Tuning a minibinder against a phage head closure protein

Our target is a phage head closure protein from Comamonas, or possibly one domain of it. The site is a stretch of strands and adjoining loops, where exposed hydrophobic side chains lie among charged ones.

Target sequence: MAVTSFQTLRNPPSQKLNKRVLIRLRTDIPVGAAGVDSVYTQPRMRWARIDPVGTATYTAAAQTDKAITHRVWLRHIEGVTDSHEIVHRQHVYRVQRGAPLAGESDYTILEVEQLQ

Starting binder: MSEEERQREIRRLFEEIPELMDQSRETASQLFRAARYYFANKGRMSAGELEEYWRRARRLIRRHRRLEREPQEKHGQLEDLQ

Predicted structure:
Amino acid sequence: MAVTSFQTLRNPPSQKLNKRVLIRLRTDIPVGAAGVDSVYTQPRMRWARIDPVGTATYTAAAQTDKAITHRVWLRHIEGVTDSHEIVHRQHVYRVQRGAPLAGESDYTILEVEQLQ
Amino acid sequence: MSEEERQREIRRLFEEIPELMDQSRETASQLFRAARYYFANKGRMSAGELEEYWRRARRLIRRHRRLEREPQEKHGQLEDLQ
């Protein structure tokens, strides 16, 4: 069973979720012949924890054409896809995937790329 | 800031942020409808009709961008008060 010890070490889900985030769906719409604008819908406000990933994770993700810079922990949430973004203050993160369950069903872990 | 002032500001933000998000959602809906109308009718629109469409679309885009920034700023304030 190869999945166990890293998830256990990375799963202190009782730690404080102390960052206020907005989760939003990004949709690009054409508004004219030459123009496209990003429109944001489905806002959800949550408390979260945002942790940078280690170098090994960043390097491994880059080898699969995914840029992952942070993990976002939040209470269980459904319907968050790679069309969603997470906003914290001036930072915007693109959701790349939900991470494998970190050993608790009460939390969701999102692997994200910081865009700004 | 006193504790009572802090709690009053927290309550104000919890009231304001959802209202701004609702306005943003409505503006996004207006943009989706405008885009659908344009692409369904662009072959039949006069120059004047196109100009009116672009004027309306630009207003909606500006409003949507403002309604994106305001909740973001208020989320930061809420975090600072917690």

The binder has 82 residues and two helices. Helix 1 lies against target Ile29, Pro30, Pro43 and Met45, while helix 2 runs from target Val31 past Tyr40 to Lys19, Arg20 and Arg89. Every structure and binding effect here comes from computation, not measurement. We compare each design with the best one so far, the parent sequence.

1. We begin with Y38F/R65P. Binder Tyr38, on helix 1, rests against target Gly32, and binder Arg65, on helix 2, forms a salt bridge with target Asp37. Predicted binding is reduced, and the parent sequence stays. No reliable pose emerges, but proline removes the charge and tends to break helices, so it is the likelier culprit.

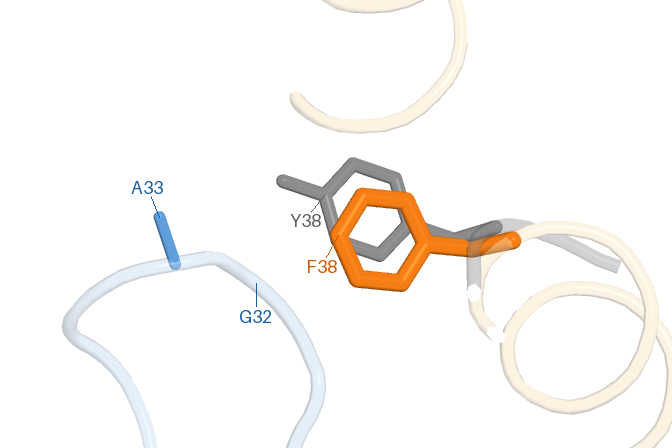
Y38F overlaid on the parent's pose near target Gly32 and Ala33, with the old side chain gray, the new one orange and target residues blue. Only one of the repeated predictions is pictured each time, with dashes for its possible hydrogen bonds; the text follows the consensus of the predictions, so the two can differ.

2. Next comes R65Q/E79D. Binder Arg65 pairs with target Asp37, while Glu79, late in helix 2, touches target Lys19, hydrogen-bonds to His88 and pairs with Arg89. The design has weaker predicted binding and is set aside. Its placement is uncertain. Glutamine lacks the charge and aspartate has less reach, so either salt bridge could suffer.

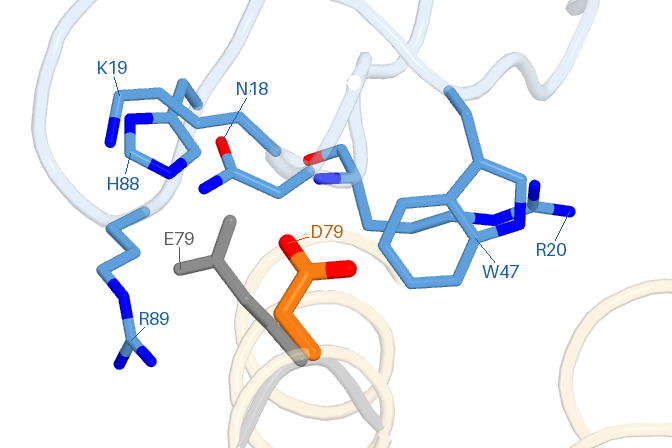
E79D on the parent's pose, beside target Lys19, Arg20, His88 and Arg89.

3. E68S/H75L also alters helix 2. Binder Glu68 pairs with target Arg24 and lies against Tyr40, and binder His75 contacts target Arg20 and Met45. Predicted binding is weaker, so we keep neither. There is no dependable pose. Serine may be too short to replace glutamate, but this design cannot separate the two changes.

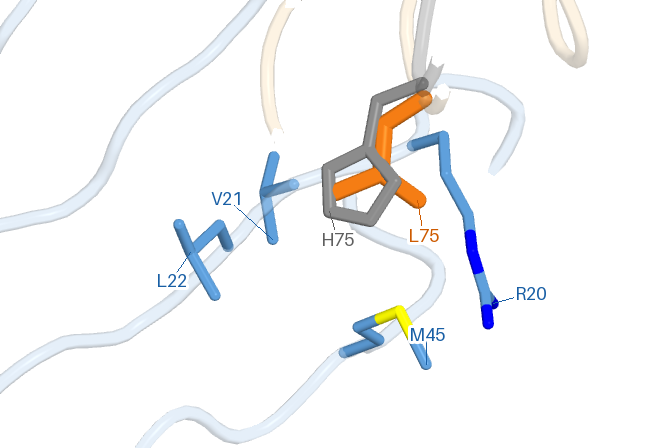
H75L superimposed on the parent's pose, near target Arg20, Leu22 and Met45.

4. In I61W/E79L, binder Ile61 starts out against target Val31 and Asp37, and binder Glu79 against target Lys19, His88 and Arg89. The pair reduces predicted binding and is dropped. The binder finds no clear position. Tryptophan might crowd its neighbors, and leucine cannot supply glutamate's polar bonds.

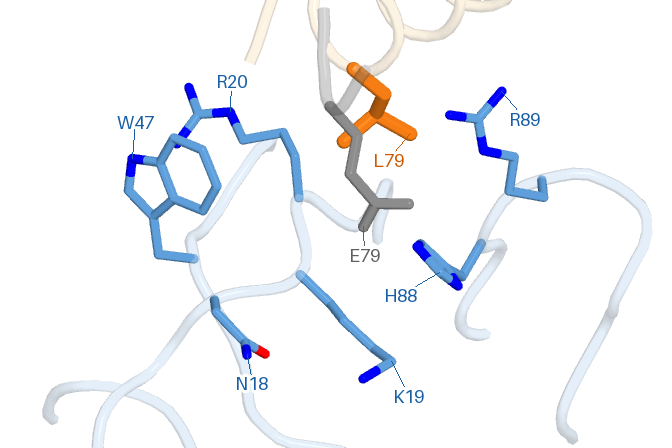
E79L among target Lys19, Arg20, His88 and Arg89.

5. Now consider H64I/H75L. Binder His64 touches target Val39 and Tyr40 and hydrogen-bonds to the latter's backbone, while binder His75 meets target Arg20 and Met45. Predicted binding is improved, and this becomes the parent sequence. Ile64 only grazes target Tyr40, but Leu75 keeps the old partners and adds target Leu22, suggesting a better hydrophobic fit. Among other shifts, binder Tyr53 gains a hydrogen bond to the backbone of target Pro30. Neither change earns sole credit, particularly as H75L also appears in design 3.

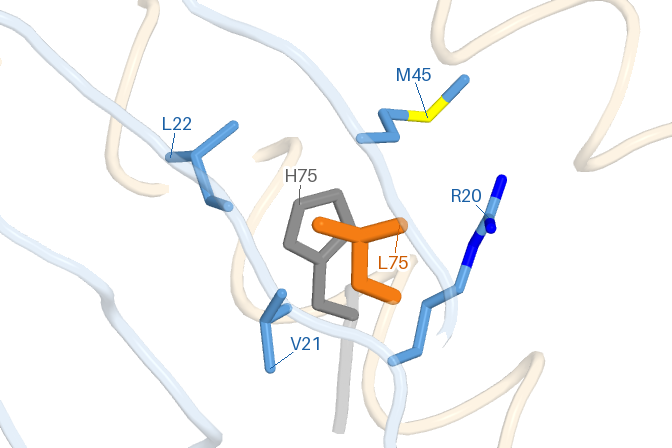
H75L with target Arg20, Val21, Leu22 and Met45.

6. L78K/E79L changes two neighbors. Binder Leu78 leans on target Arg20, and binder Glu79 now bonds to that arginine's backbone as well as to target His88 and Arg89. Predicted binding is much weaker, and the parent sequence stands. No pose is trustworthy, but adding a positive charge while removing a negative one probably suits this basic patch poorly.

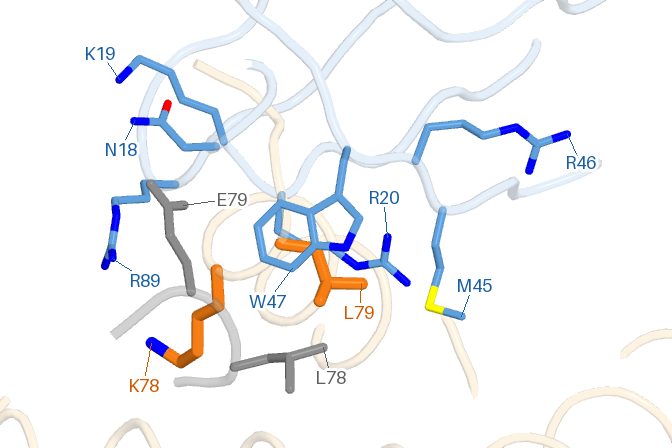
L78K/E79L laid onto the parent's pose, near target Lys19, Arg20, Trp47 and Arg89.

7. E79D comes alone this time, at the binder glutamate that engages target Lys19, Arg20, His88 and Arg89. Predicted binding is reduced, so glutamate stays. The new contacts are unresolved. Because aspartate keeps the charge but is one carbon shorter, reach and geometry seem to matter here too.

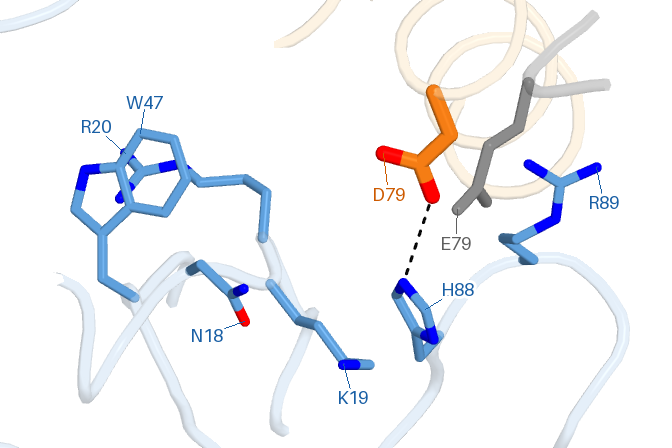
E79D surrounded by target Lys19, Arg20, His88 and Arg89.

8. With Y53M/E68K, we replace binder Tyr53, which touches target Pro30 and bonds to its backbone, and binder Glu68, which lies on target Tyr40. Predicted binding is sharply reduced, and both changes are discarded. Without a firm pose we can only infer why: methionine loses the hydroxyl, and lysine may be repelled by target Arg24.

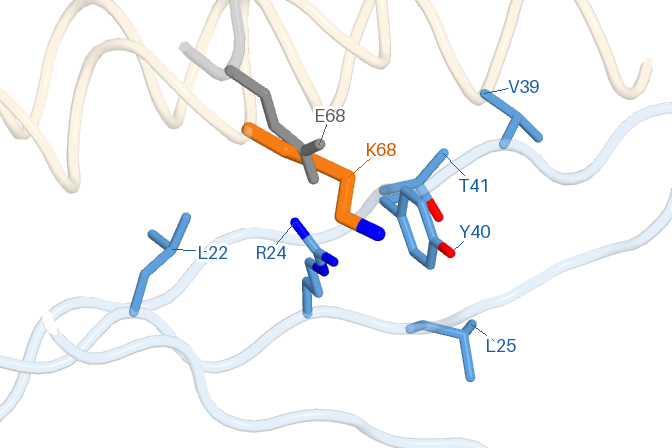
E68K overlaid on the parent's pose, near target Leu22, Arg24 and Tyr40.

9. L31S/E79M involves both helices. Binder Leu31 sits against target Ile29 and Val39, and binder Glu79 bonds to target Arg20, His88 and Arg89. The result is far weaker predicted binding, so the parent sequence remains. The docking is uncertain. Serine probably gives up hydrophobic contact, and methionine cannot form the salt bridge.

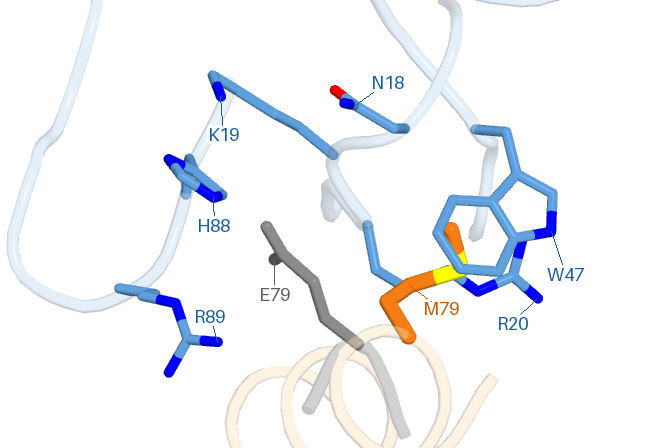
E79M on the parent's pose, among target Lys19, Arg20, His88 and Arg89.

10. D80T replaces binder Asp80, which forms a salt bridge with target Arg89 at the end of helix 2. Predicted binding is weaker, and we retain aspartate. Thr80 still hydrogen-bonds to that arginine, which suggests that a neutral bond does not make up for the charge pair.

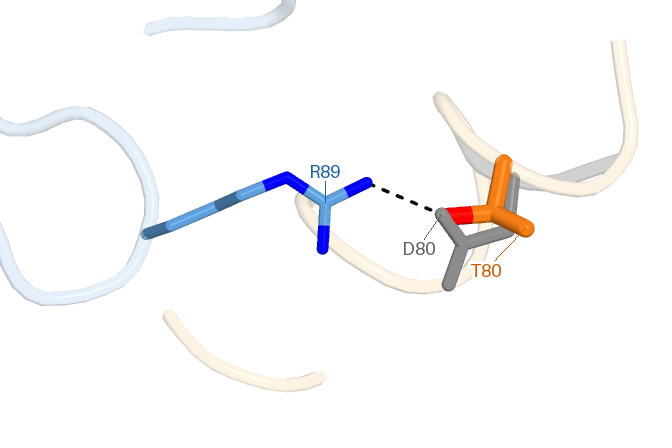
D80T beside target Arg89.

11. L31F returns to the binder leucine that touches target Ile29 and Val39. Predicted binding is greatly reduced, so leucine stays. No convincing pose results. Phenylalanine is also hydrophobic, so the trouble is probably the size or shape of its rigid ring.

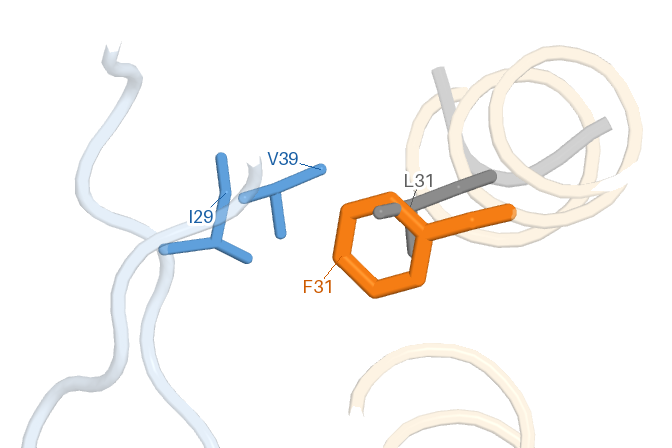
L31F next to target Ile29 and Val39.

12. In M21I/Y53F, binder Met21 on helix 1 begins against target Pro43 and Met45, and binder Tyr53 bonds to target Pro30. This design shows much weaker predicted binding and is not kept. Its contacts cannot be assigned. Phenylalanine lacks the bonding hydroxyl, and branched isoleucine may fit less well than flexible methionine; either could be responsible.

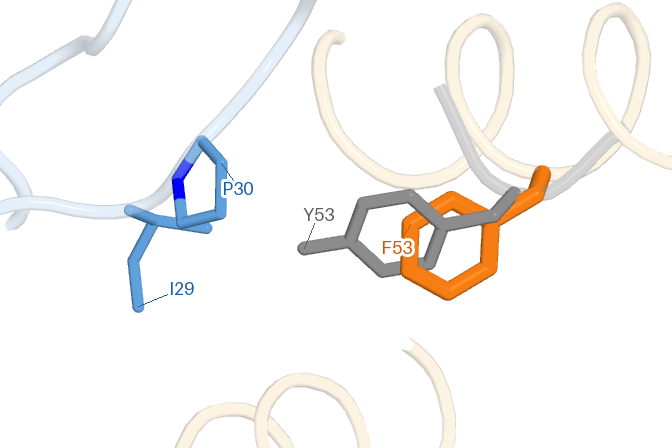
Y53F superimposed on the parent's pose, by target Ile29 and Pro30.

13. E68W/Q72N changes successive turns of helix 2, where Glu68 contacts target Tyr40 and Gln72 contacts target Val87. Predicted binding is far weaker, leaving the parent sequence in place. There is no settled pose, though tryptophan may be too bulky and asparagine too short.

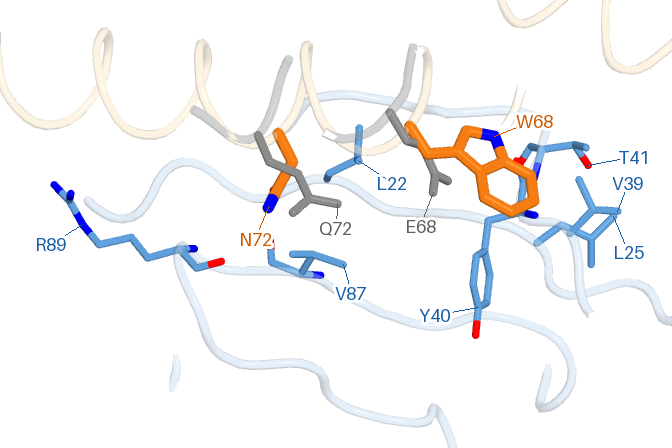
E68W/Q72N laid onto the parent's pose, near target Tyr40, Val87 and Arg89.

14. P18Q/F32T takes us to helix 1. Binder Pro18 has no consistent target contact, whereas binder Phe32 lies against target Thr27, Ile29 and Thr41. Predicted binding is much stronger, and both changes enter the parent sequence. Gln18 touches target Met45, while Thr32 makes no lasting contact. Binder Phe14 also reaches target Met45, and binder Arg25 bonds to the backbone of target Pro43, although binder Leu31 loses target Val39. Removing proline plausibly lets the helix form and seat better, but neither change is tested alone.

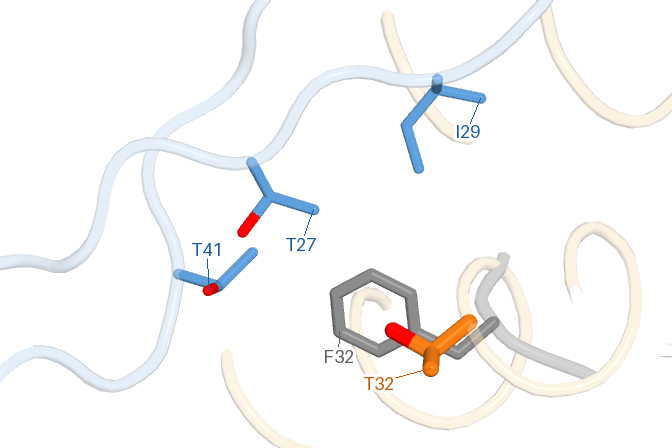
F32T with target Thr27, Ile29 and Thr41.

15. For M21G/R65Y, binder Met21 now spans target Pro43, Arg44 and Met45, and binder Arg65 bonds to target Asp37 and the Ser38 backbone. Predicted binding is greatly reduced, and we carry neither forward. The pose is unreliable. Glycine removes a side chain and may loosen the helix, while tyrosine forfeits the salt bridge.

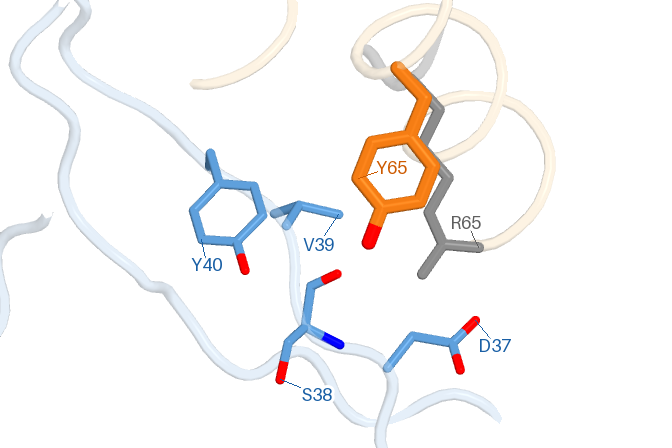
R65Y overlaid on the parent's pose, along target Asp37, Ser38, Val39 and Tyr40.

16. S24I changes binder Ser24, on helix 1, which only brushes target Pro43. Predicted binding is improved, and the change is kept. Ile24 now rests against that proline, probably because a larger, nonpolar side chain covers the ring better than serine can.

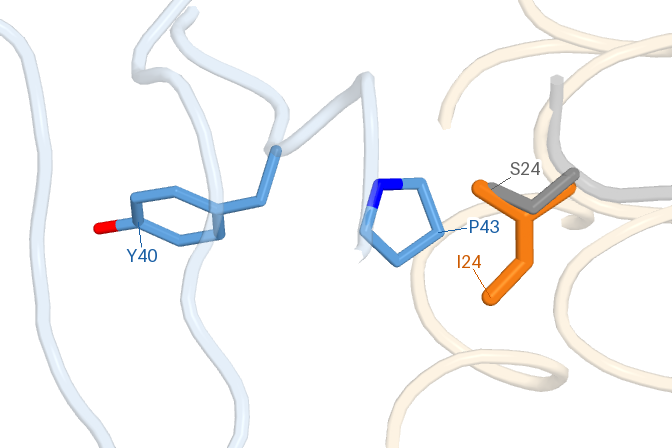
S24I near target Tyr40 and Pro43.

Design 16 is the best overall. It carries P18Q/S24I/F32T/H64I/H75L, its interface is modelled with confidence, and its predicted binding is much stronger than that of the start.

Final binder: MSEEERQREIRRLFEEIQELMDQIRETASQLTRAARYYFANKGRMSAGELEEYWRRARRLIRRIRRLEREPQEKLGQLEDLQ

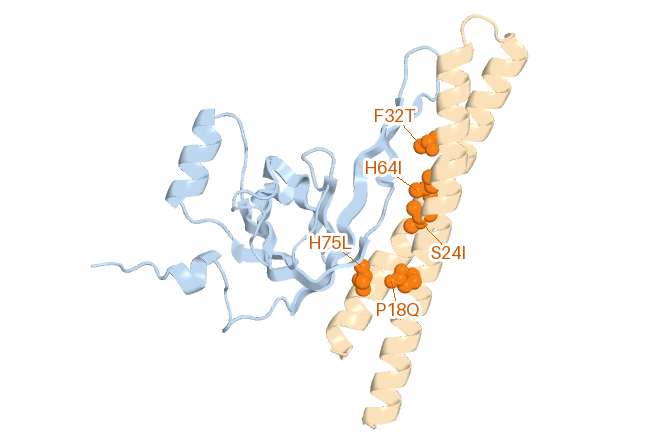
The final complex, with the target pale blue, the binder pale orange and side chains that differ from the start as orange spheres.

So what does this target want? Along helix 1, the predictions favor a hydrophobic face, with binder Phe14, Ile17, Met21 and Ile24 covering target Pro43 to Met45, and leucine rather than phenylalanine at binder position 31, against target Ile29. Binder Tyr38, Phe39, Tyr53 and Trp54 set aromatic rings against target Pro30 to Ala33, though none is tested alone.

Along helix 2, the favored design has aliphatic side chains at binder positions 61, 64 and 75, the first two on target Val39 and the last by target Leu22 and Met45. Between them, long polar side chains reach out: binder Arg65 to target Asp37, Glu68 to target Tyr40, and Gln72 to the backbone of target Arg89. The evidence for these comes from paired changes. Single changes make the clearer case for binder Glu79 and Asp80, both facing target Arg89, with glutamate's full length preferred at 79.

The predictions argue against shortening or neutralizing that acidic end and, less directly, against proline or glycine at the helical positions tried, lysine near the target's arginines, and bulky rings in place of slimmer contact residues.